The target was a PITH domain-containing protein from Agaricomycetes.

Target sequence: MPHDHQHHSCADESHDHDHDHDTSGLGPQDNLYNHVDRGVVRALNATNGEGPEVIKPWHERMDETRFLESDADDQMIIRVPFTGAVRLRSILLKTGPADQTPSKVVLFANAAEMDFDDVADKMPTQEFDVAQGREVGEYAVKTAKFSNISSITLFFPGSQGADTTRIYYVGFLGHWQERNTSIPVTVYEAQANLADHEKIAGTDGNFSRLGA

Starting minibinder sequence: SSYLHIYYDEERGVHIFRYYNARTRTYSELEGTREDARAVVRLLKQLGIPLRRDKKGRPIFILNQ

A model of the two together, with the target as the first chain:
Amino acid sequence: MPHDHQHHSCADESHDHDHDHDTSGLGPQDNLYNHVDRGVVRALNATNGEGPEVIKPWHERMDETRFLESDADDQMIIRVPFTGAVRLRSILLKTGPADQTPSKVVLFANAAEMDFDDVADKMPTQEFDVAQGREVGEYAVKTAKFSNISSITLFFPGSQGADTTRIYYVGFLGHWQERNTSIPVTVYEAQANLADHEKIAGTDGNFSRLGA
Amino acid sequence: SSYLHIYYDEERGVHIFRYYNARTRTYSELEGTREDARAVVRLLKQLGIPLRRDKKGRPIFILNQ
């Protein structure tokens, strides 16, 4: 469909700035940006950042100055914890350019501390082919499988031909669980105390057959 | 099996190509750039060399003895 050029070019005509610059921090009413535990977001096999660089408020979704790029090859994992339970409806991705677009995104709900051995062994919750383009793409999830999640892991198993995969923006649409509407600043203070617990069972054992 | 482990060493600021020789049970290393690592990974994938990964996703190529 050649009109995808028109869709992704909305930003270059300045049409989106009037609507997208409603910057109360919300964007679409169901944007979950404020419910991502950004300090604990981590990427594996990534350079140019540690993870939080791609978790952006709605008005920064088209920003290309902060991004993650895969390191030695084209695979990457991004672990995204939420500050509580959410009901996810969609993920949002801006990736690329061109062949640096991931071929797929593979999602694992509620899977803490996944590594590359885990993504090879575990059944995905859902996956999508990823389209090339300069715009933010929306990928609607099967809501029954994401109805009460506290984290989501995104696995990018490869690019569309480049040596590396690049991710500019990861966003989420859905609903925060109703009884956790009071989100004080102290939530982020509490997560700093959790950061000293990084090792989870099974991480070192996954490499034992190669002489680790 | 012998293997080649390719990873970025943050403290040294270079990519390491660490070869393990299973016959002698010894290691040797070369340093390179990110571009070197990408080229080597591309070549070994094209040659069909079996690929494993460590927990951080860094490639380990399994070499026949």

All structures and outcomes here were computed rather than measured, so read each effect on binding as a prediction.

The first mutant, carrying D54P and R58V, showed poorer predicted binding than the starting design. The binder's Asp54, in strand 4, had rested against the target's Phe207, while Arg58, in strand 5, had grazed the target's Asn45. The mutant could not be placed reliably on the target. Proline may have distorted the strand, but the pair did not reveal which substitution was responsible.

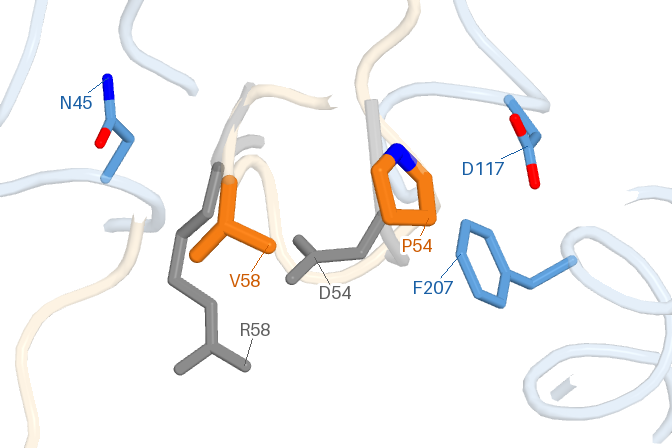
D54P and R58V laid onto the earlier pose near target Asn45, Asp117 and Phe207, with old side chains in gray, new ones in orange and target residues in blue. Only one of the repeated predictions is pictured each time, with dashes for its possible hydrogen bonds; the text goes by what most predictions agree on, which may be fewer bonds.

Compared with the incumbent, still the starting design, the binder carrying K45H showed a loss of predicted affinity. Lys45, in helix 1, had formed salt bridges with the target's Asp73 and Asp74, and with histidine there no convincing complex emerged. Histidine is shorter and mostly uncharged at neutral pH, so it was probably a poor partner for this acidic loop.

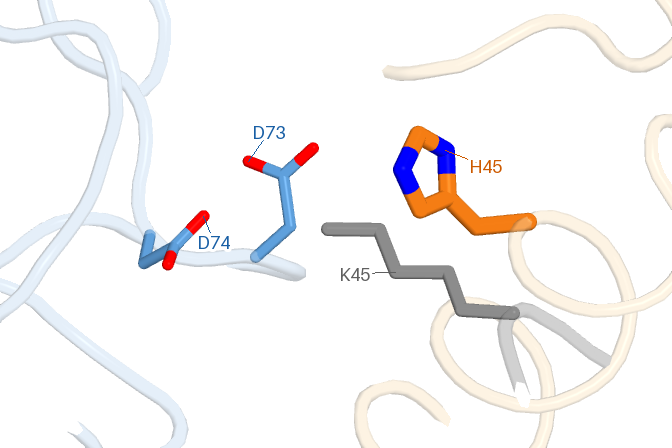
K45H beside the target's Asp73 and Asp74.

The mutant combining R42Y and G57T, modelled with the target, was seemingly a far weaker binder. Arg42, on the binder's helix, had paired with the target's Asp163, and Gly57, in strand 5, had lain just within reach of the target's Asn45 and Phe116. The new binding mode was uncertain. The lost charge, the branched side chain in place of glycine, or both could have been to blame.

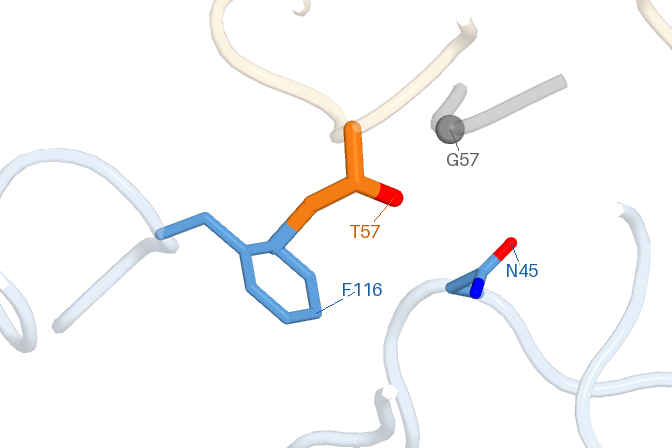
G57T with the target's Asn45 and Phe116.

When R34Q and R42V were made together, binding was predicted to be poorer. The binder's Arg34 had formed a salt bridge with the target's Asp71 and had leaned against its Thr47, sharing a hydrogen bond. Along with Arg42's link to target Asp163, that meant the helix gave up two charges facing an acidic surface. This plausibly explained the lack of a dependable pose, though the two effects could not be separated.

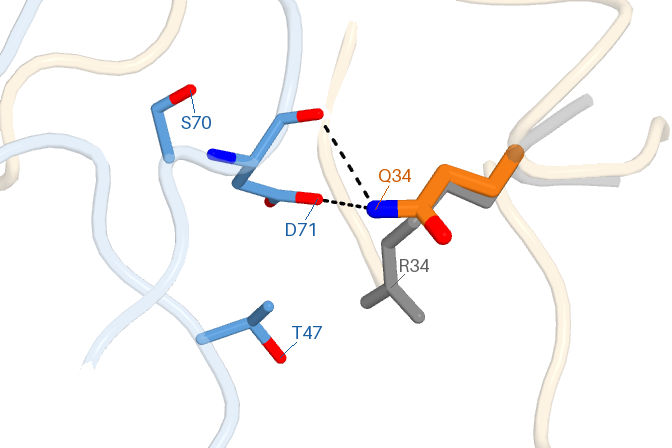
R34Q with the target's Thr47, Ser70 and Asp71.

The R53V mutant showed far poorer predicted binding. From strand 4, Arg53 had formed a salt bridge with the target's Asp73, hydrogen-bonded to its Gln75 and lain against both Gln75 and Phe116. With valine, the model found no clear way to seat the binder. Arginine offers reach, charge and a flat group suited to aromatic neighbours, and a short hydrocarbon apparently could not stand in for it.

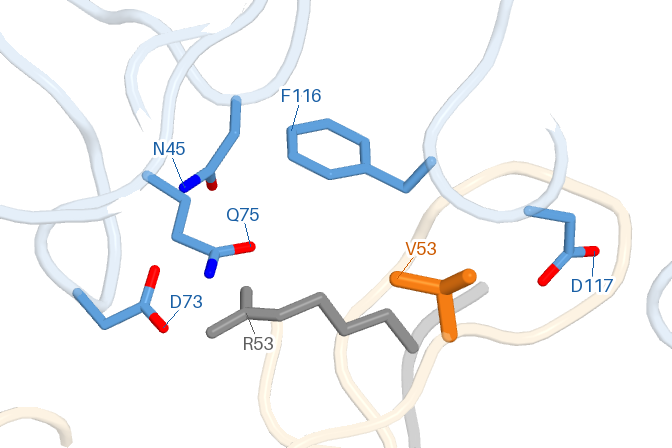
R53V laid onto the earlier pose, among target residues including Asp73, Gln75 and Phe116.

Relative to the incumbent, the binder carrying A37L and I62L showed essentially no change in predicted affinity. On the helix, Leu37 made fuller contact with the target's Ala72 than alanine had, while position 62, in strand 5, had no lasting contact either way. The binder also shifted: its His15 lost a hydrogen bond to target Asp71, Lys45 lost its bridge to target Asp74, and Arg53 no longer lay against target Gln75. The gain and losses may have cancelled, and neither substitution was kept.

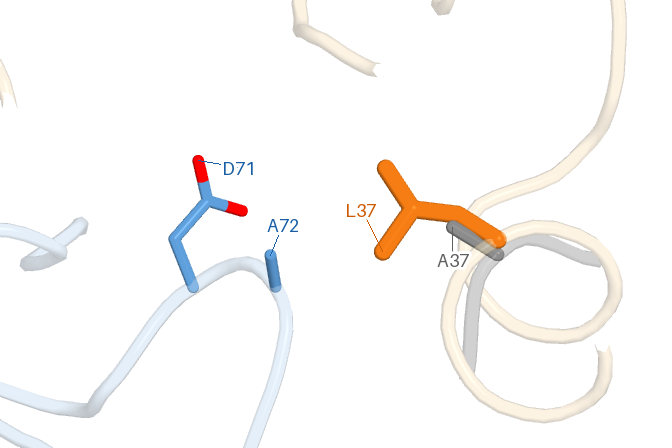
A37L next to the target's Asp71 and Ala72.

Modelled in complex, the mutant with Y3L and G57Y appeared to be a weaker binder. Tyr3, in strand 1, had only brushed the target's Gly211, and the other substitution put a large ring where glycine had sat close to the target's Asn45 and Phe116. No trustworthy pose resulted. Crowding at position 57 was a reasonable suspicion, although Y3L could have contributed.

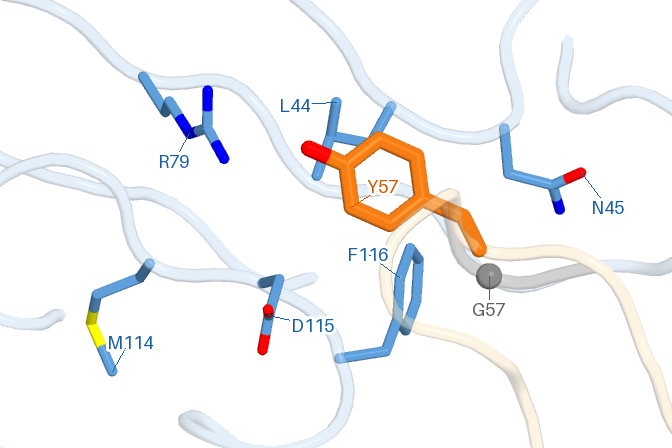
G57Y laid onto the earlier pose, near target residues including Leu44, Asn45, Asp115 and Phe116.

With I60L, binding was expected to be comparable, and the incumbent stayed. Ile60, in strand 5, had nestled against the target's Phe207 and Leu210, whereas leucine made no consistent contact. The binder moved, and its Lys55 came away from the target's Asp115. That these losses cost so little suggested that they were peripheral to the interface.

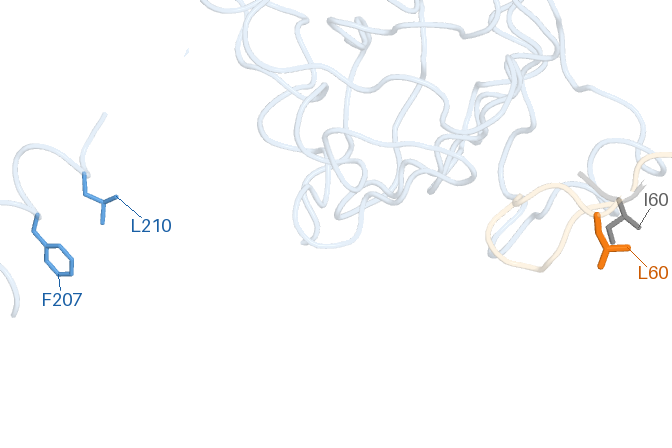
I60L with the target's Phe207 and Leu210.

The G57F mutant showed far poorer predicted binding. Glycine's light contact with the target's Asn45 and Phe116 gave way to a complex with no well-defined arrangement, and this time there was no second substitution to share the blame. There may have been no room for a side chain, or the binder may have needed a backbone shape that glycine adopts most easily.

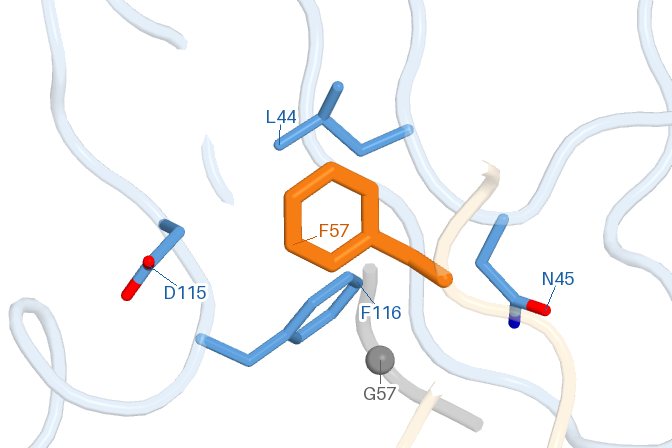
G57F with the target's Leu44, Asn45, Asp115 and Phe116.

Against the incumbent, the binder carrying R58Q showed a gain in predicted affinity. This strand 5 position traded a glancing contact with the target's Asn45 for an equally faint one with its Asp71. The pose shifted, and binder Lys55 left target Asp115. These contacts did not explain the improvement, but the mutant became the new incumbent.

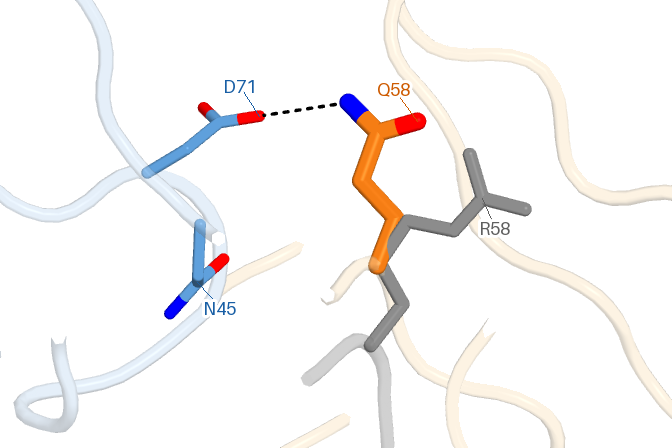
R58Q with the target's Asn45 and Asp71.

The mutant adding S28T and Q58A, modelled with the target, was seemingly a stronger binder. Position 28, in strand 3, had no stable target contact before or after, and Ala58 gave up glutamine's faint touch on target Asp71. A smaller side chain might have helped the binder settle into its shifted pose, but the contacts offered no clear cause and neither substitution could be credited alone. Both were carried forward.

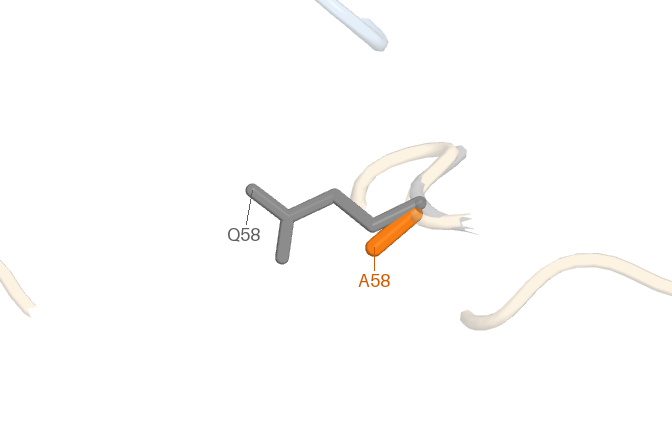
Q58A with the old binder laid onto the new pose and no target residue close enough to draw.

When H15R and D36E were introduced, binding was predicted to be comparable. In strand 2, Arg15 replaced histidine's hydrogen bond to the target's Asp71 with a salt bridge, while position 36 on the helix stayed out of regular contact. As the pose adjusted, however, the binder's Arg38 lost its salt bridge to the target's Glu69. One charge pair seemed to have been exchanged for another, and the incumbent remained.

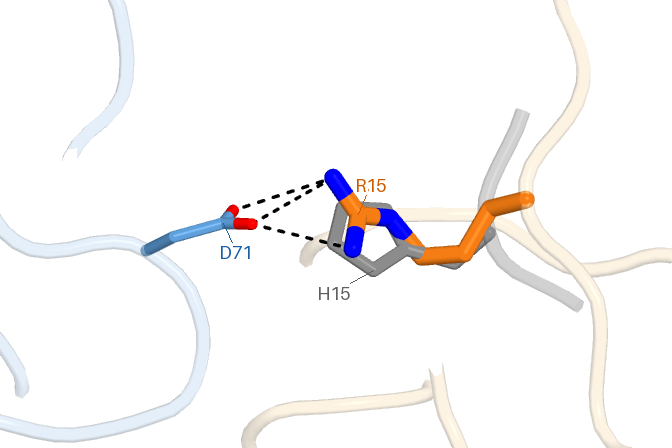
H15R beside the target's Asp71.

The Y3H mutant showed about the same predicted binding. The pose moved, but neither the incumbent's tyrosine nor the new histidine engaged the target consistently. This strand 1 position seemed to contribute little, and the substitution was dropped.

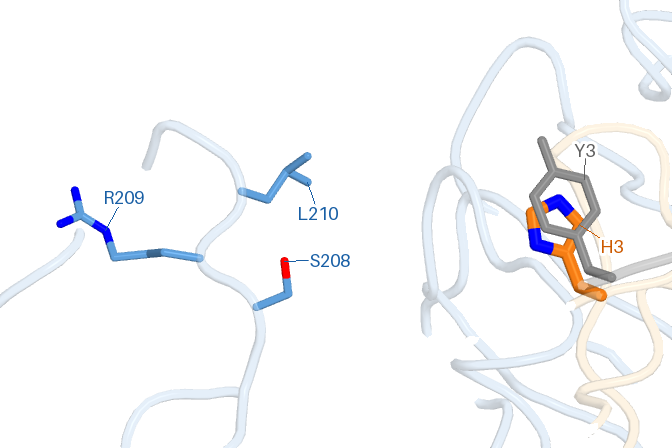
Y3H with the target's Ser208, Arg209 and Leu210.

In comparison with the incumbent, the binder carrying H5R and L63D showed a loss of predicted affinity. Neither position 5, in strand 1, nor position 63, in a loop, held a persistent contact with the target before or after, so the contacts left the loss unexplained. The pose did shift, perhaps through an effect on the binder's own fold or distribution of charge.

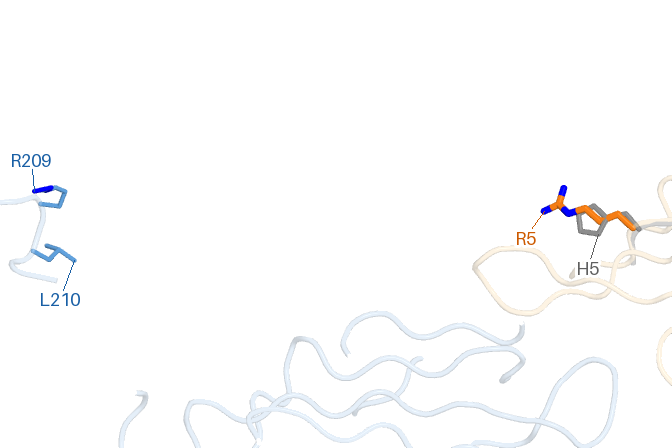
H5R with the target's Arg209 and Leu210.

The modelled R42L mutant looked like a weaker binder. Arg42's salt bridge to the target's Asp163 disappeared, the binder shifted, and leucine found no lasting contact in its place. Tyrosine and valine had been tried here only alongside other substitutions, so this was more direct evidence that the charge pair was useful.

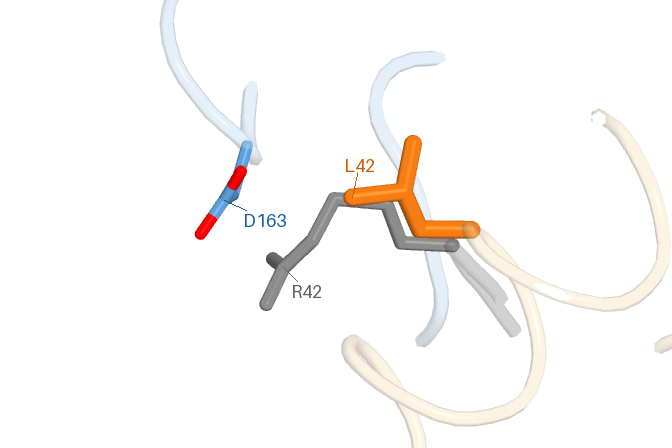
R42L near the target's Asp163.

With R38I, binding was predicted to be better. On the helix, Arg38 had formed a salt bridge with the target's Glu69, hydrogen-bonded to the backbone of its Ser70 and Asp71, and rested on its Ala72 and Thr164. Isoleucine gave up the polar bonds and fitted against target Ala72, Asp163 and Thr164. In the shifted pose, the binder's Arg34 left target Thr47 and took over the bonds to Glu69 and the Ser70 and Asp71 backbone. The gain probably came from adding compact hydrophobic packing while a neighbour preserved the polar network. This mutant became the incumbent.

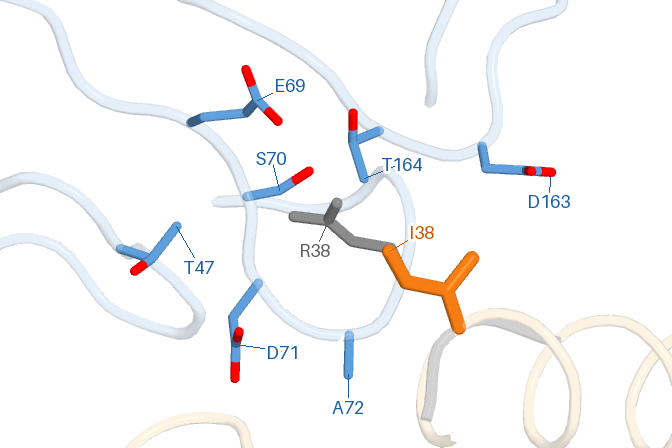
R38I among the target's Thr47, Glu69, Ser70, Asp71, Ala72, Asp163 and Thr164.

The R53L mutant showed far poorer predicted binding. In the incumbent, Arg53 still engaged the target's Asp73, Gln75 and Phe116, and without it the binder could not be positioned with any certainty. Leucine is larger than valine but just as unable to form a salt bridge or side-chain hydrogen bond, which suggested that hydrophobic bulk was not enough here.

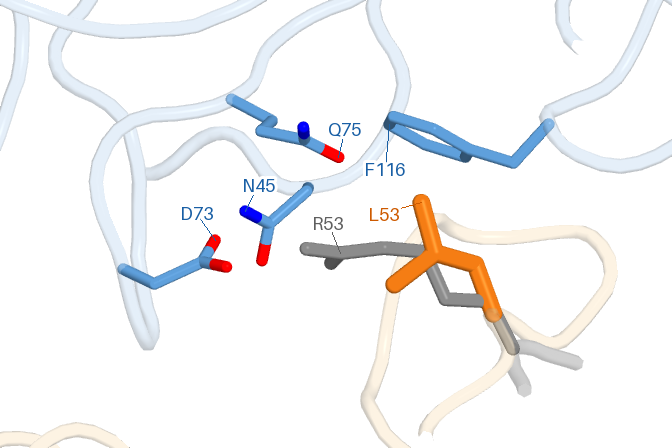
R53L laid onto the earlier pose, with the target's Asn45, Asp73, Gln75 and Phe116.

Compared with the incumbent, the binder carrying G57Q showed a large loss of predicted affinity. Gly57 had still been skimming the target's Asn45 and Phe116, and glutamine left the complex poorly defined. A flexible polar side chain thus fared much as phenylalanine had, pointing to limited space or backbone geometry more than to polarity.

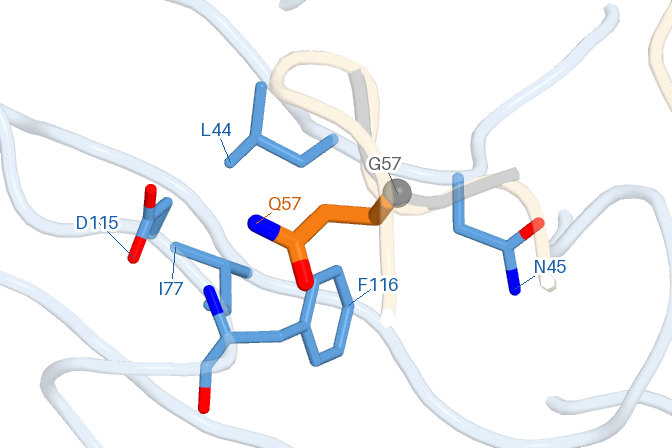
G57Q laid onto the earlier pose, near target residues including Leu44, Asn45 and Phe116.

The best design overall was the one produced by R38I. It differed from the start by S28T, R38I and R58A, the last reached by way of glutamine. Its predicted binding was far better than the starting design's, and its interface was modelled with confidence.

Final sequence: SSYLHIYYDEERGVHIFRYYNARTRTYTELEGTREDAIAVVRLLKQLGIPLRRDKKGAPIFILNQ

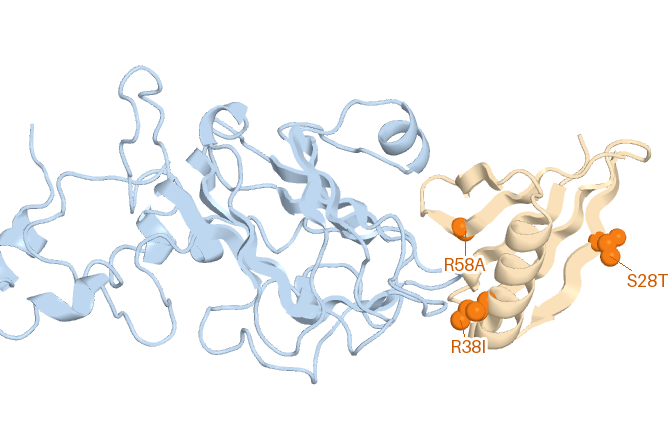
The whole final complex, with the target in pale blue, the binder in pale orange and the side chains that differ from the start as orange spheres.

The predictions favored a binder that presented long, positively charged side chains to the target's acidic stretch from Glu69 to Asp74, and to its Asp163. On the binder's helix, that meant Arg34 for target Glu69, Asp71 and the nearby backbone, Arg42 for target Asp163, and Lys45 for target Asp73 and Asp74. The binder's Arg53 appeared especially important, joining charge, hydrogen bonding and packing at target Asp73, Gln75 and Phe116. Position 38 did better with isoleucine, with Arg34 on hand to cover the polar bonds. In supporting roles, binder His15 hydrogen-bonded to target Asp71, binder Val41 and Pro59 sat against target Asp73 and Ala72 respectively, and binder Lys56 shared a backbone hydrogen bond with target Asn45.

The models also favored glycine at binder position 57, and glutamine or alanine over arginine at 58, although alanine was tested only alongside Thr28. The clearest things to avoid were a bulky side chain at 57 and an aliphatic one at 53, followed by loss of the positive charge at 42 or 45. Contacts with the target's Phe207 and Leu210 appeared dispensable.